# Designing a minibinder against the ribonuclease P protein component

The target is the ribonuclease P protein component from Nitrospirota, part of the enzyme that trims the 5′ ends of precursor tRNAs. The site combines an exposed β-strand and a hydrophobic patch with a rim of lysines and arginines.

Target sequence: MGCGEETPPCPMTPNTHRGDGIFLRSSRDIQIVKQHGRRMSTGLFNLLAYKMDDAPSRVGIIVGKRFGNAVRRNRAKRVFRELVRQLYPDLVAGRGLLVFPKRDALLQSREGLVQAWRTSLERLHLLRSRAC

Starting binder, 78 residues: GPGYYEYPDEIDRIIDILAEAKTAEEVADRLRTLIRQGVDLDLLENGYEYYEIAEVDDEERAAAIKAEADRVFEEARQ

This is the structural model for those sequences.
Amino acid sequence: MGCGEETPPCPMTPNTHRGDGIFLRSSRDIQIVKQHGRRMSTGLFNLLAYKMDDAPSRVGIIVGKRFGNAVRRNRAKRVFRELVRQLYPDLVAGRGLLVFPKRDALLQSREGLVQAWRTSLERLHLLRSRAC
Amino acid sequence: GPGYYEYPDEIDRIIDILAEAKTAEEVADRLRTLIRQGVDLDLLENGYEYYEIAEVDDEERAAAIKAEADRVFEEARQ
């Protein structure tokens, strides 16, 4: 969804996915991003990003058992789902992203984690220009 | 659930084994051992890729490990 926005033409197409359509779940697409993505590591997560095509961007959240027990893994999934949703409207189109939470992310305030996510997206040039 | 990917048990086991390695050479040795034990090459390479991303933060170390791992997989597929 999102094709056919009624606003005046803009050189940059906004992401228009809603609900769970913003999340990357395809094993094939995960493999592509895993193998070809640009990597950024922080103390709170590792991030990969790869330019796919003109489709709206999708973000995968990858949590393994080394993160912690099931309660902690489920909390990480919820925290990062909300984090991704919050900044998704600002995310450029056409990207596949994978984020690998680290345990320390759960020790951060919501505000601190949002800032780390935003900073990472800015450094990878993944945020939409506000001029458009 | 929606918006995430959980590793299969086999992938988590591979990551645990590789995460104990202290050098790139030891990572390669552990990969060779798993190959000798009959672990499927596609599964092993998939697990290795998750290990590198999830457990190796330093770029120079990651590059060294990848160089060794690529050699192992290239040799195994010949």
């Amino acid at each position: 969804m999102g094709c056919g926005e009624e606003t005046p033409p803009c050189p940059m197409t906004p992401n228009t996915h809603r609900g769970d359509g913003i999340f990357l779940r395809s094993s094939r697409d995960i493999q592509i991003v895993k193998q070809h993505g640009r990597r950024m590591s922080t103390g709170l997560f590792n991030l990969l990003a790869y330019k796919m095509d003109d489709a709206p961007s999708r973000v995968g959240i990858i949590v393994g058992k080394r993160f912690g027990n099931a309660v902690r893994r489920n909390r990480a999934k919820r925290v990062f789902r909300e984090l991704v949703r919050q900044l998704y409207p600002d995310l450029v189109a056409g990207r596949g992203l994978l984020v690998f939470p680290k345990r320390d992310a759960l020790l951060q305030s919501r505000e601190g984690l949002v800032q780390a996510w935003r900073t990472s997206l800015e450094r990878l040039h993944l945020l939409r220009s506000r001029a458009c | 659930g929606p918006g995430y990917y959980e590793y299969p048990d086999e992938i988590d086991r591979i990551i645990d084994i590789l995460a104990e390695a202290k050098t790139a050479e030891e990572v390669a040795d552990r990969l060779r051992t798993l190959i000798r034990q009959g672990v499927d090459l596609d599964l092993l390479e998939n697990g290795y890729e998750y290990y590198e991303i999830a457990e190796v933060d330093d770029e120079e170390r990651a590059a060294a490990i990848k160089a060794e791992a690529d050699r192992v997989f290239e040799e195994a597929r010949q």

All structures and binding outcomes here are computed, not measured.

In the starting model, the binder's short strand pairs with the target's through backbone hydrogen bonds from binder Tyr5 to target Ile61 and Val63. The binder's first helix presents aspartates to target Lys65 and Arg66, while its third helix covers target Lys34, Leu48 and Phe100. Each design is made from, and compared with, the best one so far, the incumbent.

## E6I/E55K

The predicted change in binding for E6I/E55K is a large decrease. Binder Glu6, on the strand, forms a salt bridge with target Lys77, and binder Glu55, in the loop after the third helix, forms one with target Arg66. Isoleucine removes the first charge and lysine reverses the second, and the variant has no reliable bound structure. A poorer match to the basic rim is plausible, though the two substitutions cannot be judged separately.

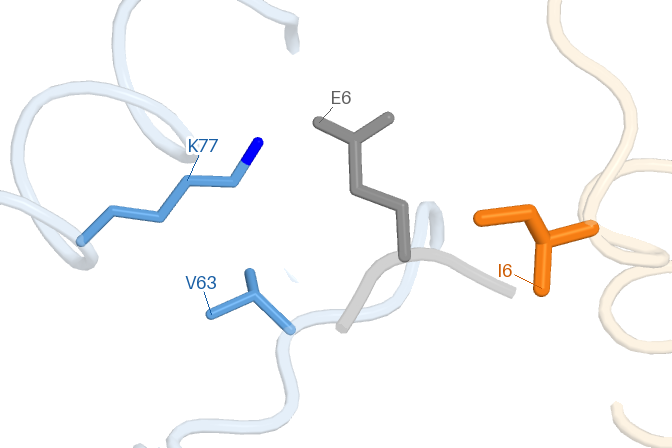
E6I overlaid on the incumbent's pose, with the old side chain gray, the new one orange, and target Val63 and Lys77 blue. Only one of the repeated predictions is pictured each time, with dashes for its possible hydrogen bonds; a bond that most other predictions lack is treated as absent in the text.

## P2D

With P2D, the binder is predicted to hold the target about as firmly. Pro2, in the binder's N-terminal loop, makes a backbone hydrogen bond to target Arg81, whereas aspartate only grazes that residue. The added charge seems to find no firm partner here, and the starting design stays.

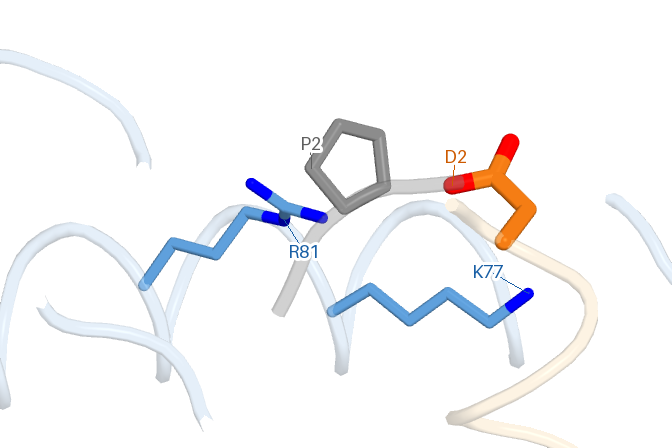
P2D near target Lys77 and Arg81, with the old binder overlaid on the new pose.

## E6F/D9E/D16E/I53T

Taken as a set, E6F/D9E/D16E/I53T appears to strongly disfavor binding in the model. Phenylalanine cannot keep binder Glu6's salt bridge, and the first-helix acids facing target Lys65 and Arg66 each grow by a methylene. Ile53, on the binder's third helix, rests against target Lys34, Leu48 and Phe100, a surface that smaller, polar threonine should cover less well. No dependable complex emerges to show which change matters most.

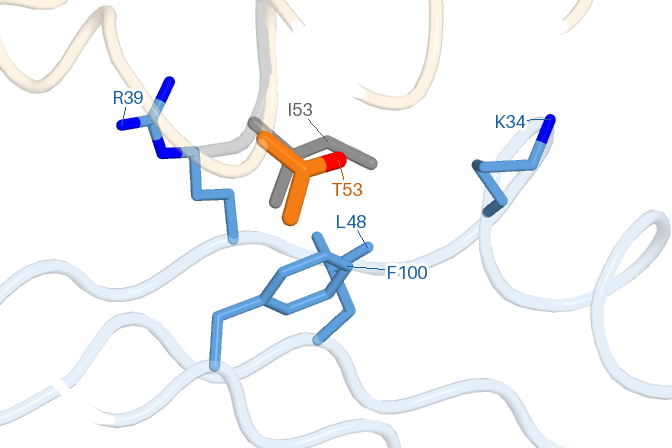
I53T overlaid on the incumbent's pose, among target Lys34, Arg39, Leu48 and Phe100.

## Y4R/D12T

Y4R/D12T probably impairs binding severely, going by the prediction. Tyr4, on the binder's strand, lies against target Ile61 and Lys77, so arginine would put a positive charge beside another. On the binder's first helix, threonine replaces the Asp12 that hydrogen-bonds to the backbone of target Lys65. Either could explain why the variant cannot be placed with confidence.

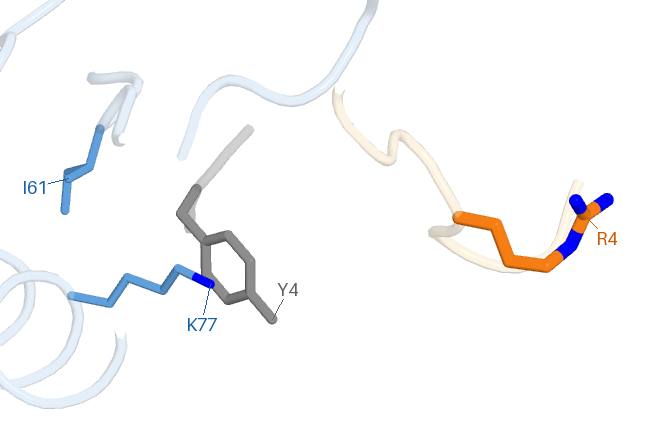
Y4R overlaid on the incumbent's pose, beside target Ile61 and Lys77.

## E6F/D9Y

Within the binder, E6F/D9Y sharply decreases predicted affinity. The acids that pair with target Lys77 and Lys65 both become aromatic, and no convincing binding mode remains. Rings can lie along a lysine's aliphatic stem, but here that apparently does not make up for the lost charge pairs.

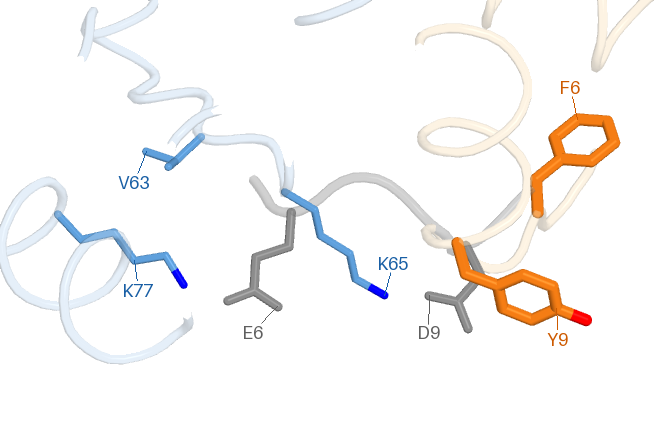
E6F/D9Y overlaid on the incumbent's pose, with target Val63, Lys65 and Lys77.

## Y4D

For Y4D, the computed change in binding is a decrease. The binder gives up the ring that covers target Ile61 and Lys77, and its placement becomes uncertain. Aspartate might look attractive next to a lysine, but this single substitution suggests that the position needs packing surface more than charge.

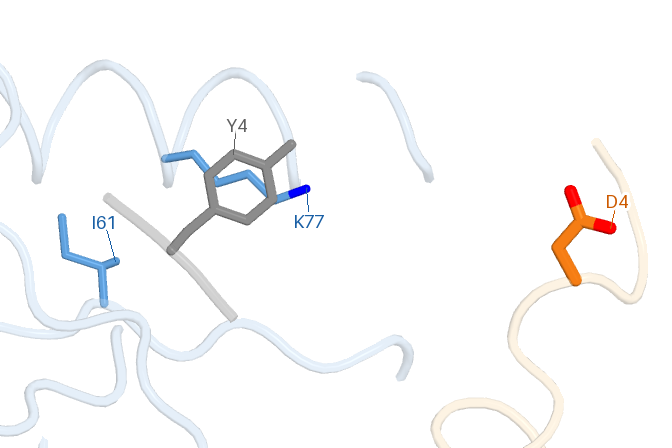
Y4D overlaid on the incumbent's pose, beside target Ile61 and Lys77.

## G47A/A64E

With G47A/A64E, the modelled binder holds the target more firmly, and this becomes the incumbent. The positions lie on the binder's third and fourth helices, and neither makes lasting contact with the target before or after, so contacts do not explain the gain. Alanine may steady a helix better than glycine, and glutamate may help through overall charge, but neither idea is tested alone.

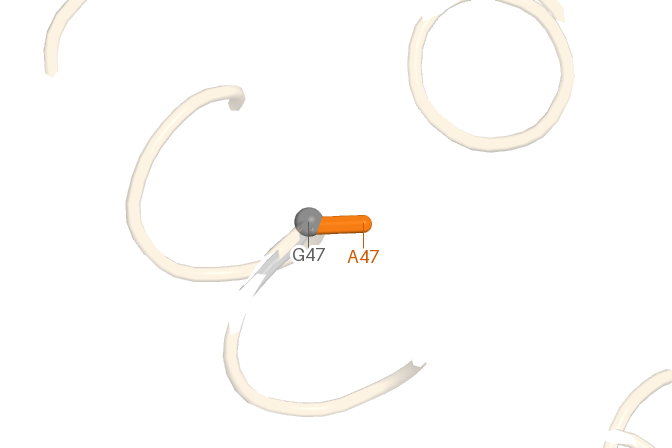
G47A, with no target residue near enough to show.

## A19S/N46E

On its own, the A19S/N46E pair appears to disfavor binding in the prediction and is set aside. Position 19, on the binder's first helix, touches target Arg66 as either alanine or serine. The clearer change is on the binder's third helix, where Asn46 hydrogen-bonds to target Gln31 and Lys34 but the longer glutamate only brushes Lys34. Losing those bonds may be the cost.

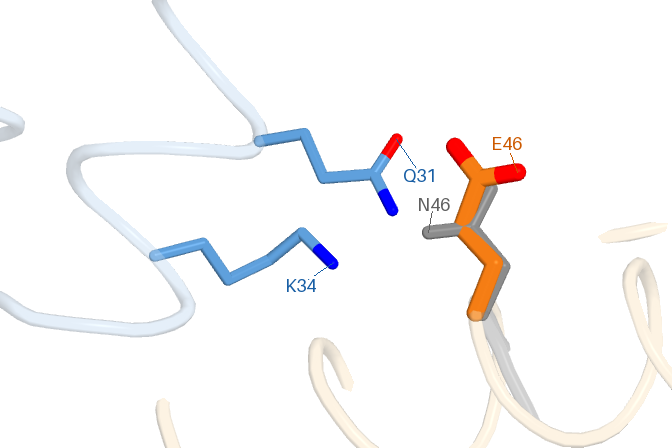
N46E beside target Gln31 and Lys34.

## E52A

E52A probably improves binding, according to the model, and is carried forward. Glu52, on the binder's third helix, makes a backbone hydrogen bond to target Arg39, which alanine hardly contacts. Meanwhile, binder Asp57 gains a salt bridge with that arginine. One reading is that removing one acid frees the arginine for a better-placed one.

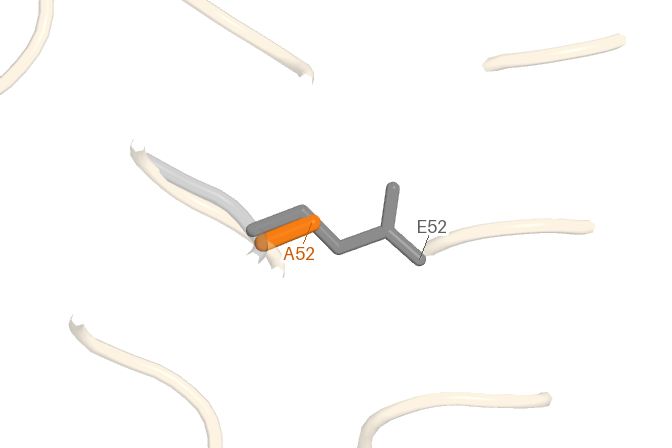
E52A, with no target residue close enough to draw.

## I15Y

The I15Y substitution greatly decreases the binder's predicted affinity. Ile15, on the first helix, scarcely reaches target Arg66, while tyrosine settles against it, and binder Tyr50 gains contact with target Ile62. However, binder Asp12 loses its hydrogen bond to the backbone of target Lys65. The bulkier ring may shift the helix, trading a precise polar contact for less useful packing.

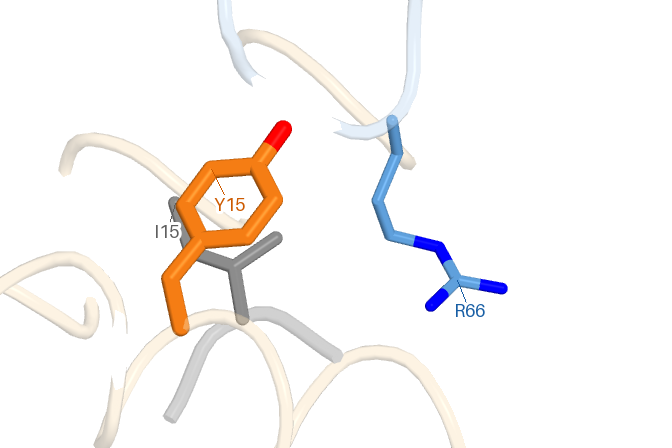
I15Y beside target Arg66.

## P2D/A19S/N46E/R61L

The predicted change in binding for P2D/A19S/N46E/R61L is an increase, and all four substitutions join the incumbent. Binder Pro2, by now making a backbone hydrogen bond to target Arg25, gives way to an aspartate with a salt bridge to target Lys77 and a backbone hydrogen bond to target Arg81. Binder Glu6 lets go of that lysine, but binder Tyr4 and Tyr7 both gain packing against target Val63, and Tyr7 adds a backbone hydrogen bond to it.

Binder Ser19 still touches target Arg66, Glu46 again gives up the asparagine's hydrogen bonds, and position 61, on the fourth helix, has no steady target contact either way. Longer strand pairing plausibly explains the gain. Three of these substitutions brought no benefit earlier, but the background has since changed, so R61L cannot simply take the credit.

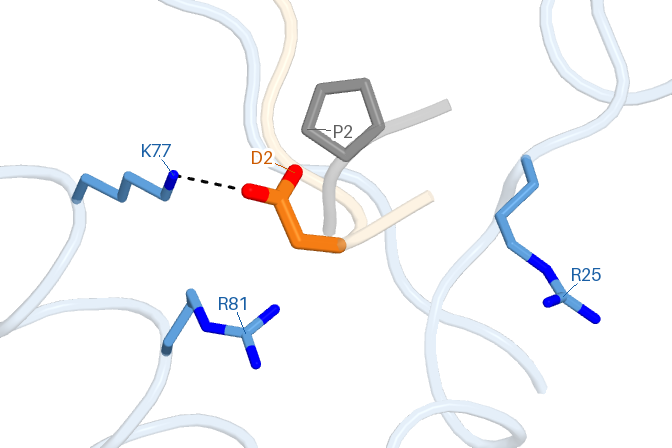
P2D with target Arg25, Lys77 and Arg81.

## D2E/G3N/Y5F/D57S

With D2E/G3N/Y5F/D57S, the binder is expected to hold the target far less firmly. Binder Glu2 only skims target Arg25. Binder Gly3's backbone pairing with target Ile61 disappears as asparagine engages target Asp20, Phe23 and Arg25. Binder Phe5 stays paired with target Ile61, but both it and Tyr7 lose their bonds to target Val63.

In the loop after the binder's third helix, Ser57 offers just a hydrogen bond to target Lys102, where aspartate has a salt bridge plus bonds to target Ser41 and Asn46. Binder Glu6 regains target Lys77, but that seems poor compensation for a frayed strand and a looser loop.

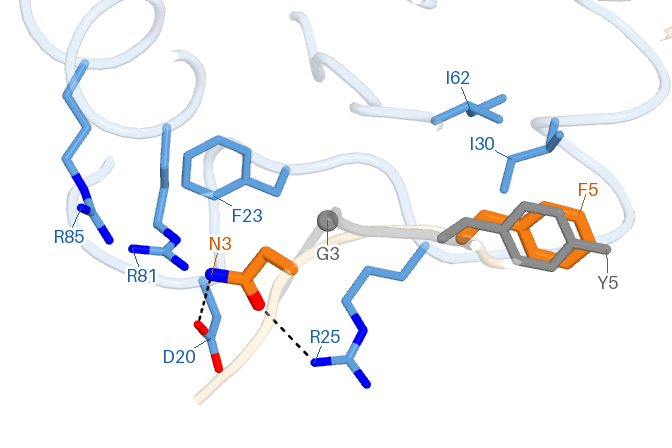
Y5F and G3N with nearby target residues, including Asp20, Phe23, Arg25, Ile30 and Ile62.

## S19D

Taken on its own, S19D appears to strongly disfavor binding in the model. Serine's packing against target Arg66 becomes a salt bridge, yet binder Asp2 loses target Lys77 and binder Tyr7 loses target Val63. Binder Asp16 already pairs with the arginine, so another acid may pull the binder out of position for little return.

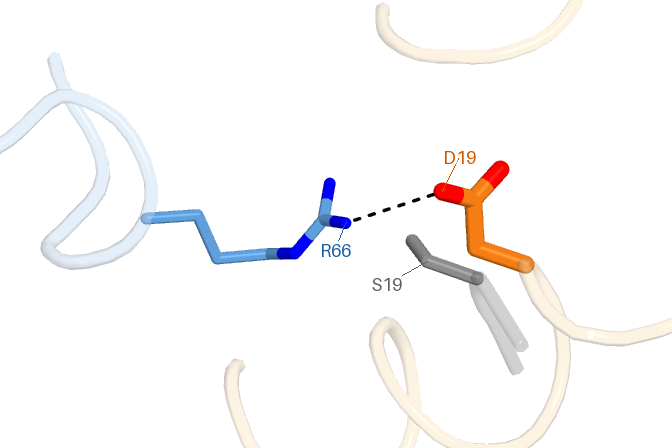
S19D beside target Arg66.

## E46N/E49S/A52E/E64A

E46N/E49S/A52E/E64A probably impairs binding, and by a large predicted margin. Three substitutions restore starting residues: binder Asn46 recovers its bonds to target Gln31 and Lys34, binder Glu52 forms a backbone hydrogen bond and a salt bridge with target Arg39, and binder Ala64 makes no steady contact. On the third helix, E49S reduces a salt bridge with target Lys34 to a hydrogen bond. Binder Asp57 also loses its packing against target Ser41. Both the weaker pairing and the reversal of earlier changes could contribute.

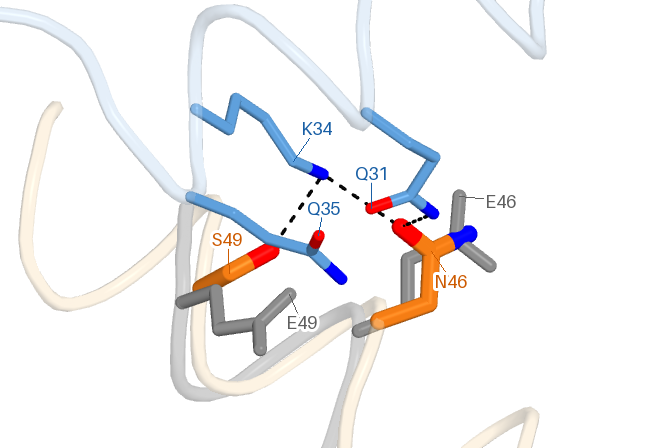
E46N and E49S with target Gln31, Lys34 and Gln35.

## V56A

Within the binder, V56A greatly lowers computed affinity and leaves no trustworthy complex. Val56, in the loop after the third helix, bonds to target Arg39 through its backbone, which alanine could also do. The contacts therefore do not explain the result, although the branched side chain may hold the loop in shape.

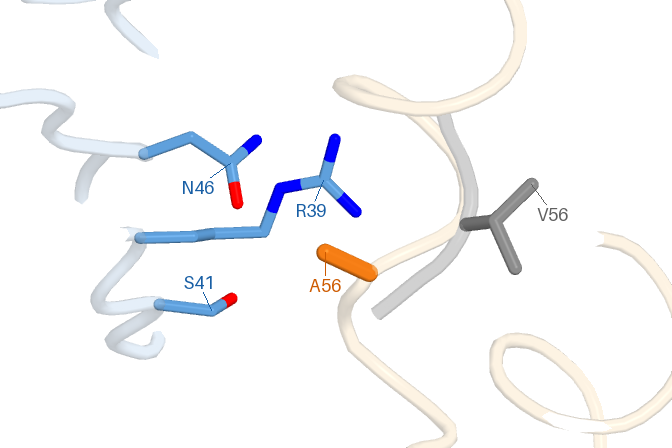
V56A overlaid on the incumbent's pose, near target Arg39, Ser41 and Asn46.

## T33D

The predicted change in binding for T33D is essentially none, so the incumbent stays. Neither residue at this position on the binder's second helix has a persistent target contact. Extra negative charge does not seem to help automatically, even against a basic site.

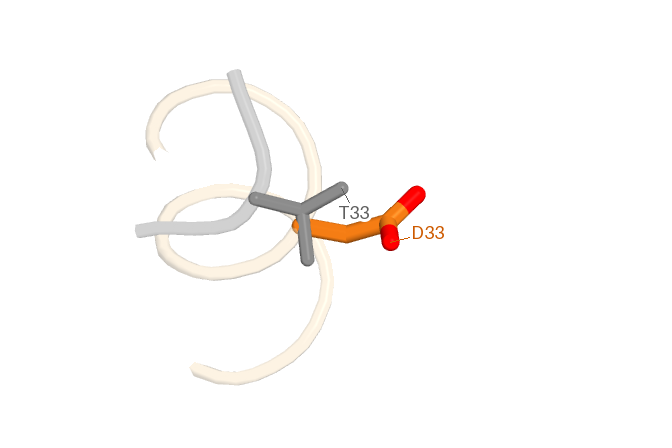
T33D, with no target residue near enough to appear.

## Y4M/Y5Q/D16E/E49D

With Y4M/Y5Q/D16E/E49D, the binder is predicted to hold the target much less firmly. Its strand loses the Tyr4 ring against target Ile61, Val63 and Lys77, and the Tyr5 ring against target Ile62. The acids facing target Arg66 and Lys34 keep their charge but change length. With no reliable bound structure, lost packing and altered reach are both possible causes.

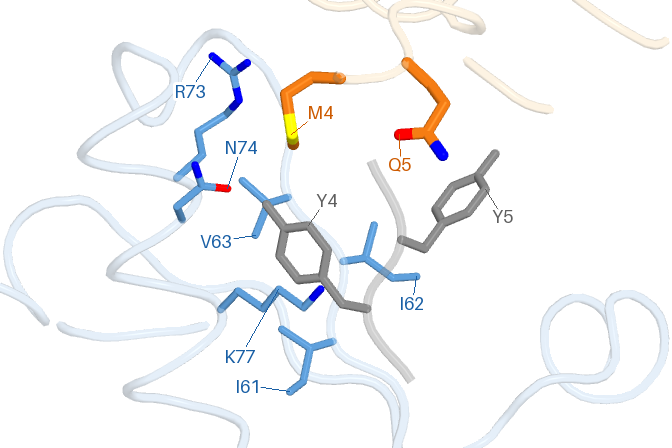
Y5Q and Y4M overlaid on the incumbent's pose, with target residues including Ile61, Ile62, Val63 and Lys77.

## E6V/Y7N/D9M/D16W

Taken together, E6V/Y7N/D9M/D16W appears to weigh heavily against predicted binding. It removes the binder acids that now pair with target Arg73, Lys65 and Arg66. It also shrinks binder Tyr7, which lies across target Ile62, Val63 and Gly64. The variant finds no clear placement, plausibly because charge pairing and packing suffer at once.

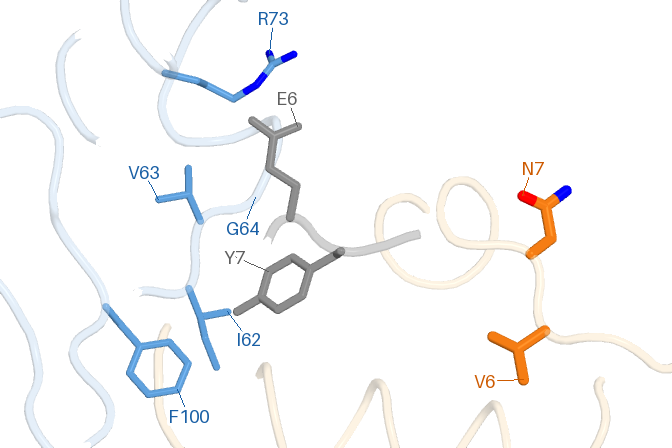
Y7N and E6V overlaid on the incumbent's pose, with target Ile62, Val63, Gly64, Arg73 and Phe100.

## E49M

E49M probably impairs binding severely, by the model's estimate. Methionine lies against target Lys34 and Gln35 but cannot keep binder Glu49's salt bridge to the lysine. Farther away, binder Tyr7 loses target Val63, and binder Asp57 no longer packs against target Ser41. Since the designs carrying serine or aspartate here also fare badly, the position may need both glutamate's charge and its reach, though only methionine is tested alone.

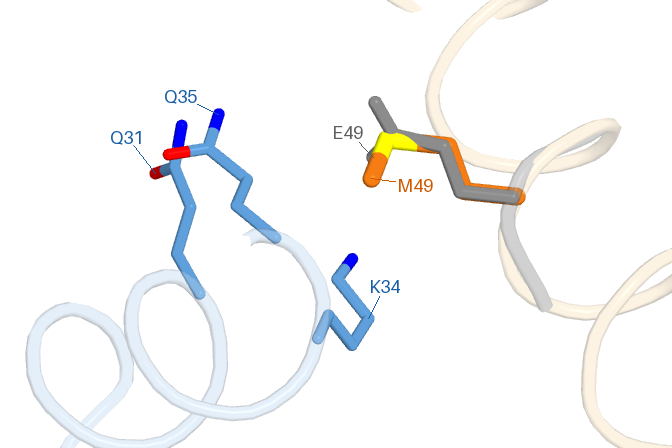
E49M with target Gln31, Lys34 and Gln35.

## The final design and what the target wants

The best design overall carries P2D/A19S/N46E/G47A/E52A/R61L/A64E. It is predicted to bind far better than the start, and its interface is modelled with confidence.

Final sequence: GDGYYEYPDEIDRIIDILSEAKTAEEVADRLRTLIRQGVDLDLLEEAYEYYAIAEVDDEELAAEIKAEADRVFEEARQ

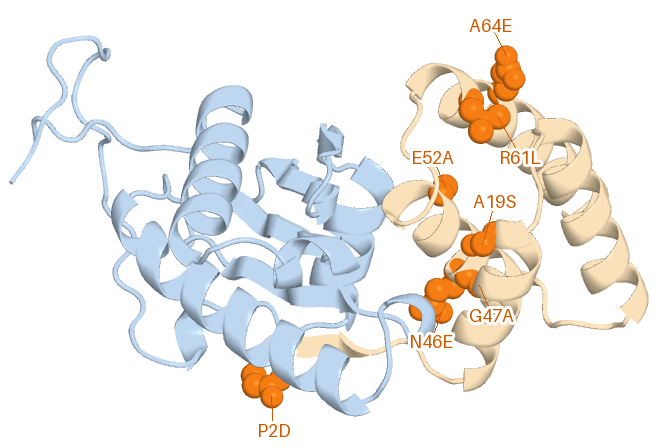
The final complex, with the target pale blue, the binder pale orange and the side chains that differ from the start as orange spheres.

The predictions favor a binder strand that pairs with target Ile61 and Val63, using the backbones of binder Gly3, Tyr5 and Tyr7. Aromatic side chains at binder positions 4, 5 and 7 cover that stretch, with the most direct evidence for Tyr4. On the third helix, binder Tyr50, Ile53 and Ala54 supply nonpolar surface around target Phe100.

Around this packing, the predictions favor carefully placed acids. Binder Asp2 meets target Lys77, Glu6 meets target Arg73, Asp9 and Asp12 meet target Lys65, Asp16 and Glu55 meet target Arg66, Glu49 meets target Lys34, and Asp57 meets target Lys102. They also favor alanine at binder position 52 and valine at 56.

They disfavor replacing those acids with hydrophobic or basic residues, charging binder position 4, putting a bulky ring at 15 or adding an acid at 19. In these models, a new salt bridge or packing contact tends not to pay when it costs a hydrogen bond to the target's backbone.